# Editing a minibinder against a Lactobacillus DUF2255 family protein

The target is a DUF2255 family protein from Lactobacillus.

Target sequence: MTEWTSEELKDFADVEALQNRPYEDDGKTFEQDIPTWTVPAGGKLYVRGAKGGDTKWVAFGTKNGGQVAVNGKKYEVDYELVTGPAEIEAVTAAFKNKYPAGPILTMMTGKVAESATVKLVKR

Starting binder, 73 residues: MSRRERLLFLLIYAASFYIFLEKNPDLLQNFEEAYKHFMKTQPGGDDFDPEEERILRRLARIVFKIVKRRRRQ

The two are predicted to dock like this:
């Protein structure tokens, strides 16, 4: 496991979304490749599933890992579902600090999205 | 997701598109460009299946016409 550098975390903090590319079971084909909101918090990097944890991208990502991309830089990652309430709360606060108030932020800071808080761990 | 939950999910995005257009009036010239720009940054876009995207595009076009009409002066 490799820690994110401060420079890498700044790259993610400064963009609205990363490209989120969980692998299918072959470990080579992307199940999805779409923009996903992201926040650094406590030296870690997080995303959330707006539809909750029972979605394909969360299932394939947690099973097979994936790739995330920012500013043309690509990183192989593992997806770890976050279950600790304090960590989830810190991630919720980070979303509120980064993104403007509105219906999408309300959805992303609600109970469904919180249950799908995912830590992105560099391989 | 139930059919109702999927519709609510899509309506949240349509409402967010309305707010997005109000904050970015220069994008009211071309629906396709406005919609593409909006969708590039949205977190829920990661799970839109083709049917959901078709419905959302319809809702977004309605929203676009509403906002454009309100601001045509």
């Amino acid at each position: 496991m490799t820690e994110w550098t401060s420079e890498e975390l700044k790259d993610f903090a400064d963009v609205e979304a990363l490209q989120n590319r969980p692998y299918e079971d072959d470990g080579k084909t992307f199940e999805q490749d779409i923009p996903t909101w992201t926040v650094p918090a406590g030296g870690k990097l997080y995303v959330r599933g707006a539809k909750g944890g029972d979605t394909k991208w969360v299932a394939f990502g947690t099973k097979n890992g994936g790739q995330v991309a920012v500013n043309g830089k690509k990183y192989e990652v593992d997806y770890e579902l976050v279950t600790g309430p304090a960590e989830i709360e810190a991630v919720t606060a980070a979303f509120k600090n980064k993104y403007p108030a509105g219906p999408i932020l309300t959805m992303m800071t609600g109970k469904v999205a919180e249950s799908a808080t995912v830590k992105l761990v560099k391989r | 997701m139930s059919r109702r939950e999927r519709l609510l999910f899509l309506l949240i995005y349509a409402a967010s598109f309305y707010i997005f257009l109000e904050k970015n009036p220069d994008l009211l010239q071309n629906f396709e460009e406005a919609y593409k720009h909006f969708m590039k940054t949205q977190p829920g876009g990661d799970d839109f299946d083709p049917e959901e995207e078709r419905i959302l595009r319809r809702l977004a076009r309605i929203v676009f016409k509403i906002v454009k009409r309100r601001r045509r002066q």

Every structure and effect described here comes from computation, not measurement.

## Step 1: Ser16Leu

Does Ser16Leu improve the modelled fit with the target? No, predicted binding worsens, and the starting design remains the incumbent, the best so far.

Ser16, in the binder's first helix, rests against target Ile104 and hydrogen-bonds to its backbone. With leucine, the complex cannot be modelled confidently. Leucine lacks the hydroxyl and may be too bulky here.

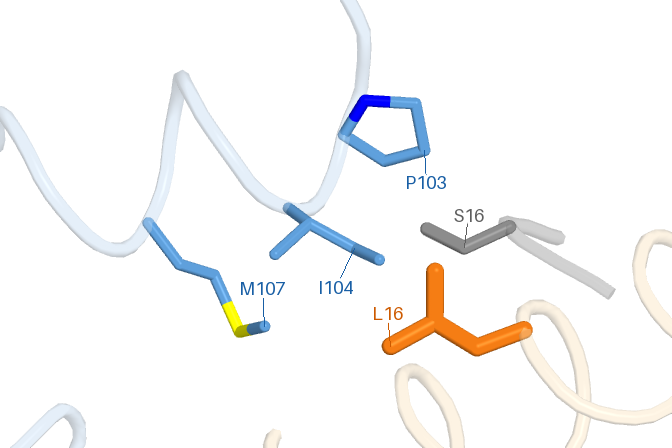
Ser16Leu beside target Pro103, Ile104 and Met107, with the old side chain gray, the new one orange and the target's residues blue. Dashes in these pictures mark polar contacts in a single prediction; the description keeps to bonds found in a majority of the models.

## Step 2: Asp46Glu and Asp47Asn

Is the Asp46Glu, Asp47Asn variant predicted to bind less well than the incumbent? No, about as well, and the incumbent stays.

In this binder loop, Glu46 trades the aspartate's contact with target Ile34 for one with Lys51 and a hydrogen bond to the Ala50 backbone. Asn47 only grazes the target, giving up a backbone hydrogen bond to Lys51. Elsewhere, binder Gln42 reaches target Ile104 while Ser16 loses its hydrogen bond. Gains and losses may cancel.

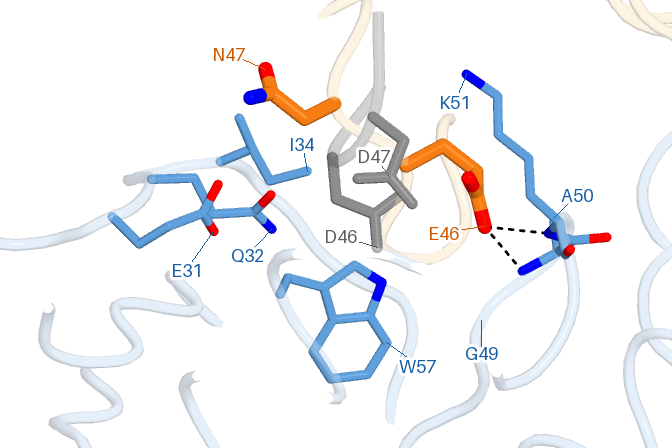
Asp46Glu and Asp47Asn near target Glu31, Gln32, Ile34, Ala50 and Lys51.

## Step 3: Ser16Met

Is the Ser16Met variant worse at binding than the incumbent? Yes, it is predicted to be worse and is dropped.

No reliable binding arrangement emerges. Methionine is more flexible than leucine, but it too replaces serine's hydrogen bond to target Ile104 with extra bulk.

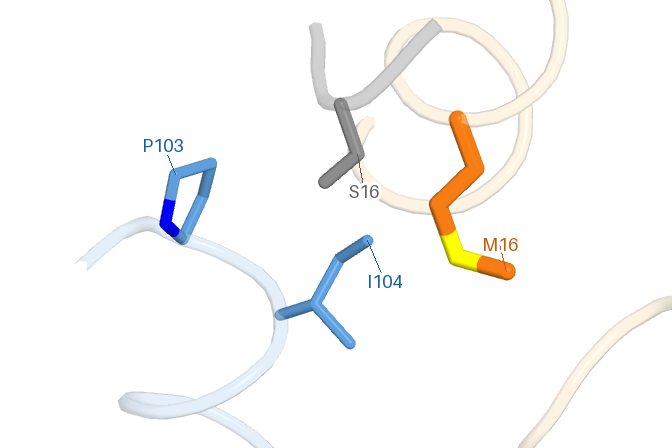
Ser16Met beside target Pro103 and Ile104.

## Step 4: Tyr13Asp

Would swapping the incumbent for the Tyr13Asp variant improve our hit? No, the prediction is a setback.

Tyr13, in the binder's first helix, lies against target Ile104 and Met107. With aspartate, the placement becomes uncertain. A short, charged group is probably a poor partner for these hydrophobic side chains.

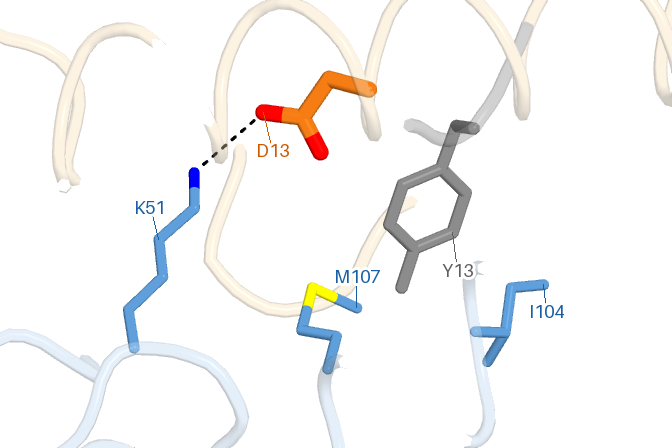
Tyr13Asp with target Lys51, Ile104 and Met107.

## Step 5: Tyr13Leu

Does Tyr13Leu push predicted affinity up or down? Down, so tyrosine stays.

Leucine should suit target Ile104 and Met107 chemically, yet it yields no convincing complex. Hydrophobicity alone seems insufficient, and tyrosine's reach or flat ring may matter.

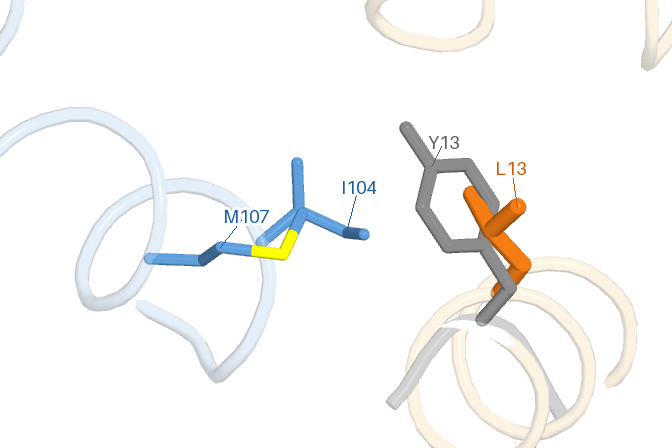
Tyr13Leu beside target Ile104 and Met107.

## Step 6: Pro50Ala

If we are choosing what to order, is the Pro50Ala variant expected to bind better or worse than the incumbent? Neither, it is about the same, and proline stays.

Position 50, in the binder's third helix, makes no lasting contact with the target as either residue, which fits the neutral result.

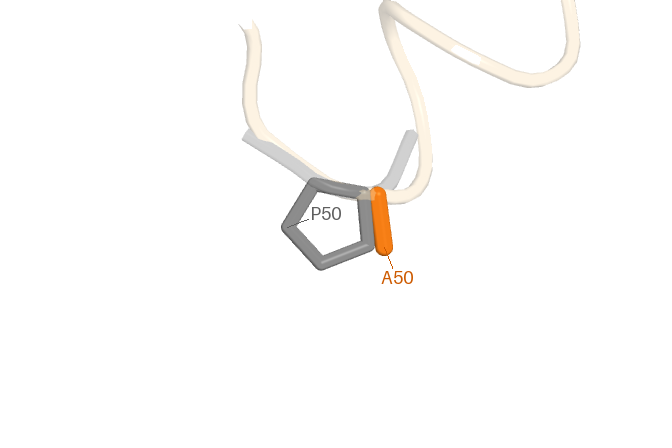
Pro50Ala, with the old binder laid onto the new pose and no target residue close enough to draw.

## Step 7: Ser16Gly and Gln29Thr

Do Ser16Gly and Gln29Thr improve the modelled fit? Yes, predicted binding improves, and this variant becomes the incumbent.

Gly16 gives up serine's hydrogen bond and only brushes target Pro103 and Ile104, so that bond is evidently dispensable. Binder loop position 29 has no persistent target contact before or after. Removing a side chain may let the helix settle more comfortably, but neither edit can be credited alone.

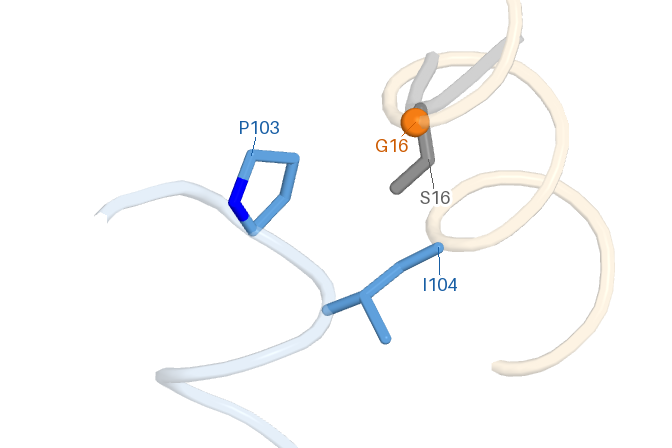
Ser16Gly beside target Pro103 and Ile104.

## Step 8: Gly16Asn and Lys40Glu

Is the Gly16Asn, Lys40Glu variant predicted to bind less well than the incumbent? Yes, far less well, and it is dropped.

The model finds no dependable placement. Asparagine adds bulk where glycine skimmed target Pro103 and Ile104. Glutamate reverses a charge in the binder's second helix, where lysine grazed target Ala17 and Pro35. Crowding at 16 fits the earlier steps, though either edit could contribute.

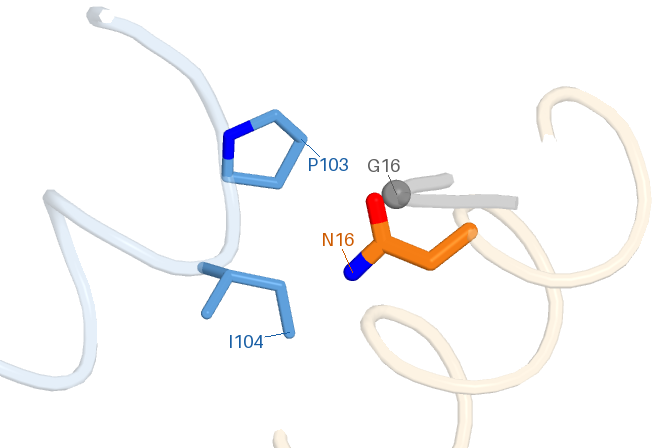
Gly16Asn beside target Pro103 and Ile104.

## Step 9: Gly16Lys and Lys23Glu

Is the Gly16Lys, Lys23Glu variant worse at binding than the incumbent? Yes, far worse in the prediction, so neither edit is kept.

Again the complex is uncertain. Binder Lys23, further along the first helix, only brushes target Pro100 in the incumbent. Its charge reversal may matter, but every residue larger than serine tried at 16 has accompanied a loss, suggesting limited room.

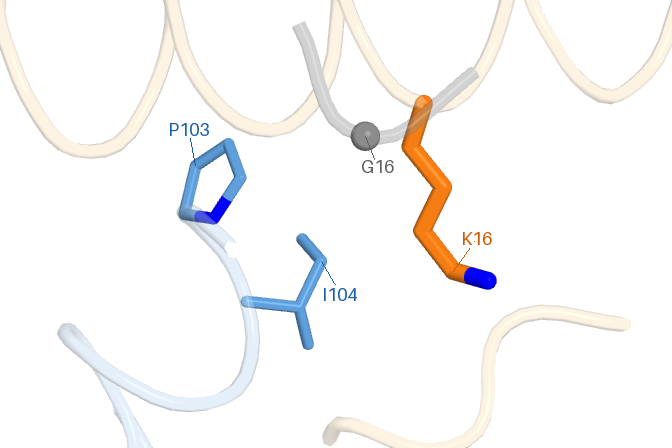
Gly16Lys beside target Pro103 and Ile104.

## Step 10: Lys40Leu

Would swapping the incumbent for the Lys40Leu variant improve our hit? No, it is predicted to be a lateral change, and lysine stays.

Both side chains make only glancing contact with target Ala17 and Pro35. The positive charge appears unnecessary at this edge of the interface.

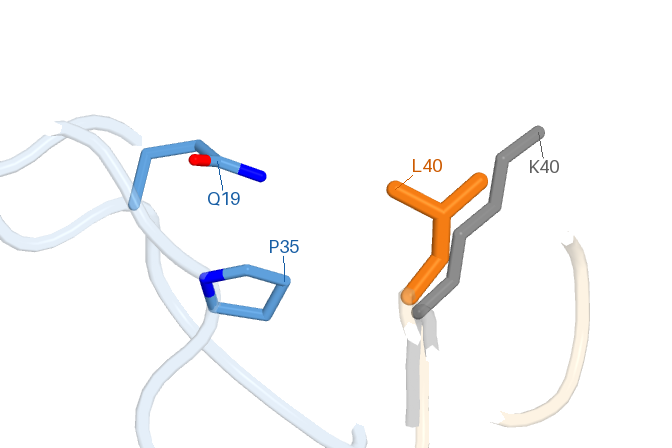
Lys40Leu near target Gln19 and Pro35.

## Step 11: Ile12Leu

Does Ile12Leu push predicted affinity up or down? Up, by a large margin, making this the new incumbent.

In the binder's first helix, Ile12 touches target Pro103, Ile104 and Met107. Leu12 exchanges Ile104 for Thr106, and the binder shifts. Binder Glu5 now meets target Val112, and Asp47 nestles against Lys51 and Thr55. Binder Thr41 loses its hold on target Glu16 and Trp37, and Gly45 its hydrogen bond to Trp57.

Leucine is the same size as isoleucine but branches further from the backbone, which probably lets it sit better against this target helix.

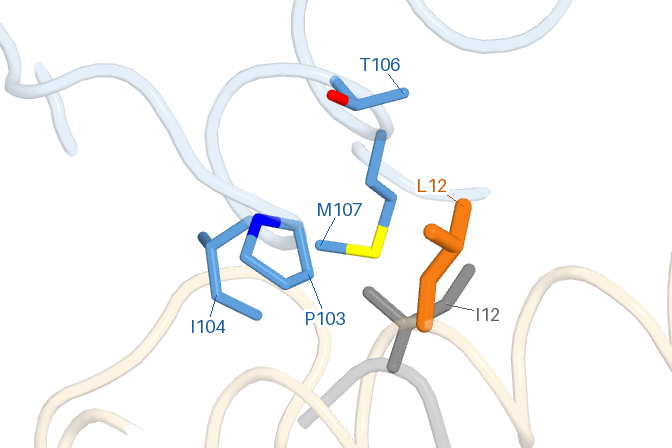
Ile12Leu among target Pro103, Ile104, Thr106 and Met107.

## Step 12: Leu12Phe

As a candidate to order, is the Leu12Phe variant expected to bind better or worse than the incumbent? Far worse, so leucine stays.

Phenylalanine touches the same target residues, Pro103, Thr106 and Met107. However, binder Met1 loses its backbone hydrogen bond to target Asp54 and Glu5 leaves Val112, while Thr41 regains its earlier contacts. The larger ring may disturb the seating that leucine allows.

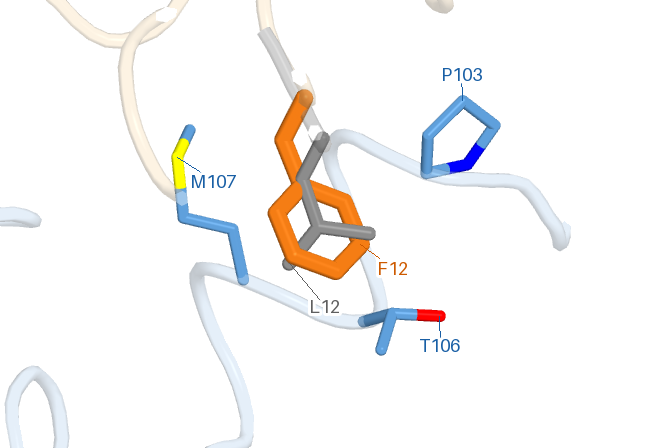
Leu12Phe against target Pro103, Thr106 and Met107.

## Step 13: Arg6Ala

Does Arg6Ala improve the modelled fit? No, predicted binding worsens sharply, and arginine is retained.

Arg6, early in the binder's first helix, forms a salt bridge with target Asp54, despite lying near the like charge of Lys51. Alanine makes no lasting contact. Binder Met1 also loses its bond to Asp54, Leu12 leaves target Thr106, and Asp47 loosens from Lys51 and approaches the negative Glu31. The salt bridge probably anchors the wider arrangement.

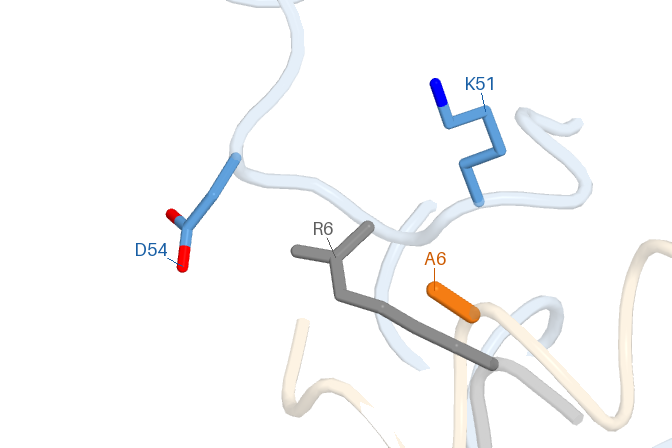
Arg6Ala near target Lys51 and Asp54.

## Step 14: Gly44Tyr and Asp47Gln

Is the Gly44Tyr, Asp47Gln variant predicted to bind less well than the incumbent? Yes, much less well, and it is set aside.

Binder loop residue Gly44 scarcely reaches target Ala50, whereas Tyr44 makes a backbone hydrogen bond with it and contacts Trp37, Ile104, Met107 and Met108. Gln47 keeps the backbone bond to target Lys51 but loses aspartate's packing with Lys51 and Thr55 and its bond to the Lys56 backbone.

The binder shifts, and its Met1, Leu12 and Tyr13 each lose contact with a partner. The new hydrophobic contacts seem not to repay these losses, although the edits' effects cannot be separated.

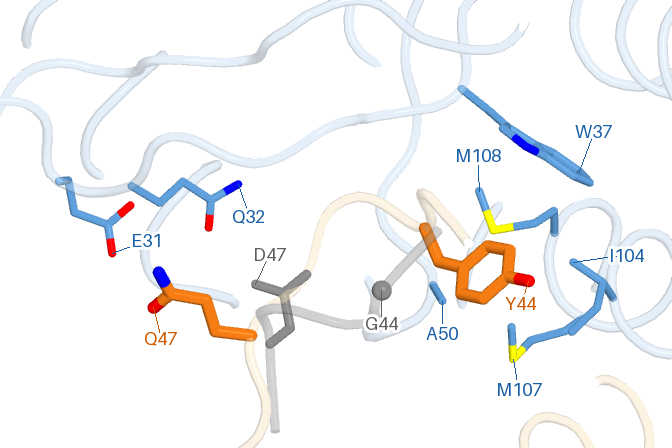
Gly44Tyr and Asp47Gln, with the old binder laid onto the new pose, near target Glu31, Gln32, Trp37, Ala50, Ile104, Met107 and Met108.

## Step 15: Phe9Leu

Is the Phe9Leu variant worse at binding than the incumbent? Yes, it is computed to be worse, and phenylalanine stays.

Both first-helix side chains touch target Ala50, Lys51 and Met107. The binder's loop gains hydrogen bonds, but its Asp47 slips from target Lys51 and Thr55, and Met1 loses its bond to Asp54. The aromatic ring may fill this space more completely.

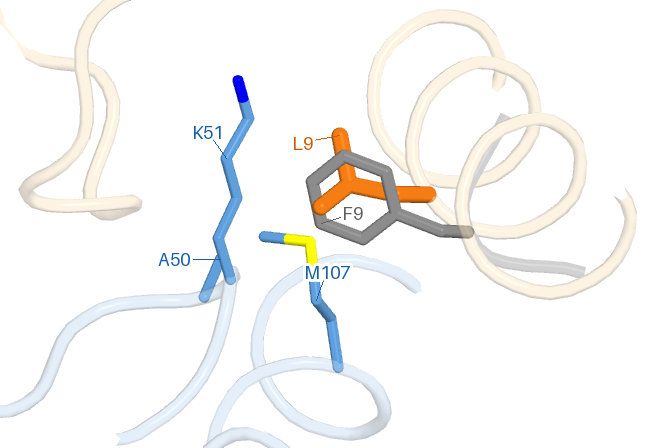
Phe9Leu among target Ala50, Lys51 and Met107.

## Step 16: Gln42Tyr and Asp47Arg

Would swapping the incumbent for the Gln42Tyr, Asp47Arg variant improve our hit? No, a setback is predicted.

In the binder's loop, Tyr42 leans on target Ile104, which glutamine only grazed. Arg47 forms a salt bridge with target Glu31 and touches Gln32, abandoning Thr55 and Lys56. The binder shifts, its Pro43 leaves target Met108, and Met1 loses its bond to Asp54. An attractive charge pair may draw the loop out of place, though Tyr42 could share responsibility.

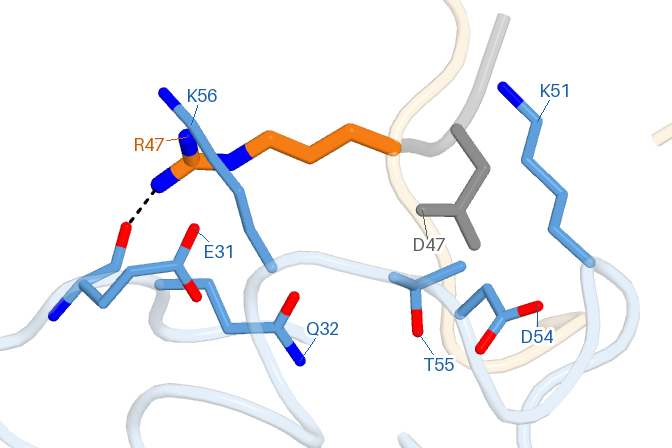
Asp47Arg near target Glu31, Gln32, Lys51, Asp54, Thr55 and Lys56.

## Step 17: Phe9Lys

Does Phe9Lys push predicted affinity up or down? Far down, and the incumbent stands.

No trustworthy complex is modelled. Lysine removes the ring, as leucine did, and would also put a positive charge beside target Lys51 and the hydrophobic Met107, which may explain the larger loss.

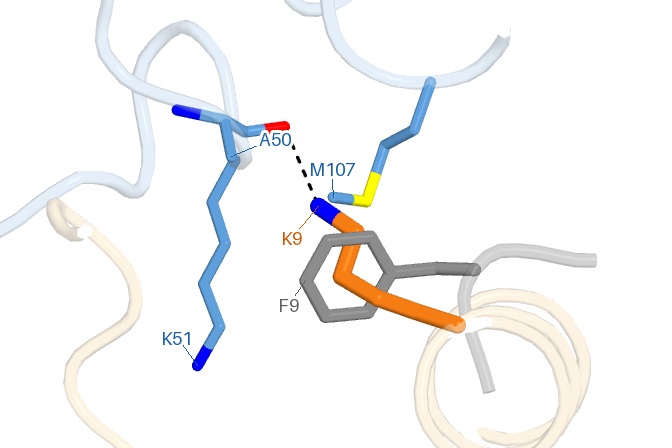
Phe9Lys with target Ala50, Lys51 and Met107.

## Step 18: Glu22Arg

Before placing an order, should we expect the Glu22Arg variant to bind better or worse than the incumbent? Better; predicted binding improves, and it takes over as incumbent.

Neither residue at this first-helix position stays in touch with the target, so the contacts do not explain the gain.

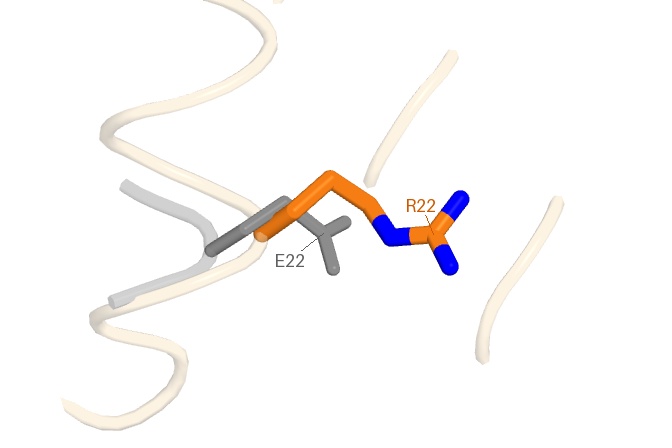
Glu22Arg, with no target residue close enough to draw.

## Step 19: Tyr35Leu

Does Tyr35Leu improve the modelled fit? Yes, predicted binding improves, and the edit is kept.

Position 35, in the binder's second helix, has no stable target contact either way, and binder Phe9 loses touch with target Ala50. The contacts leave this gain unexplained; altered packing within the binder is one possibility.

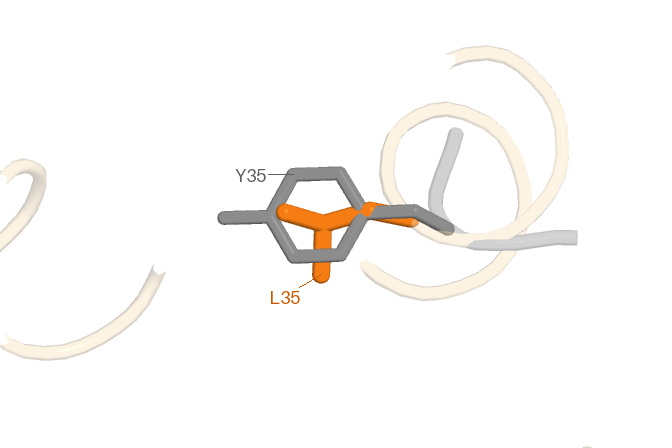
Tyr35Leu, with no target residue close enough to draw.

## The resulting design

The best design carries Ile12Leu, Ser16Gly, Glu22Arg, Gln29Thr and Tyr35Leu. It is predicted to bind far better than the start, with a confidently modelled interface.

Final sequence: MSRRERLLFLLLYAAGFYIFLRKNPDLLTNFEEALKHFMKTQPGGDDFDPEEERILRRLARIVFKIVKRRRRQ

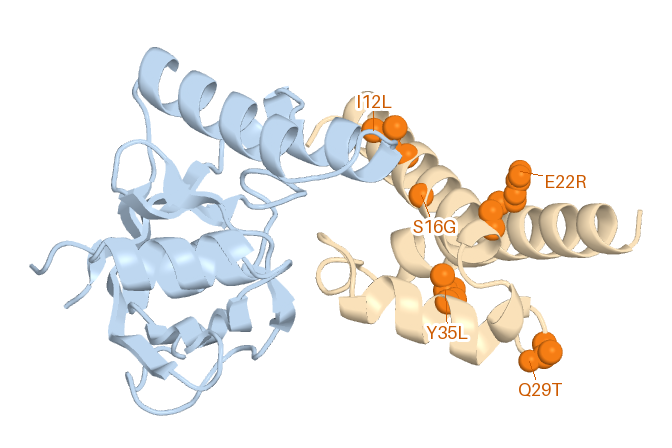
The whole final complex, with the target pale blue, the binder pale orange and side chains that differ from the start as orange spheres.

## What this target wants from a binder

The predictions favor a binder helix fitted closely to the target's hydrophobic patch around Pro103, Ile104 and Met107. On that helix they prefer aromatic rings at 9 and 13, leucine over isoleucine or phenylalanine at 12, and a very small residue at 16. Binder Ala15, Ile19, Phe38 and Pro43 extend the contact, though none was varied.

At the neighboring polar site, the predictions favor binder Arg6 paired with target Asp54. The best model also has binder Asp47 against target Lys51, Thr55 and Lys56, and binder Glu52 in a salt bridge with Lys51. Position 47 was never edited alone, so its preference is less certain. Arg22 and Leu35 are favored without direct target contact.

The predictions argue against bulk at 16, charge or loss of the ring at 9 and 13, and larger loop residues that gain contacts while unseating the rest of the binder.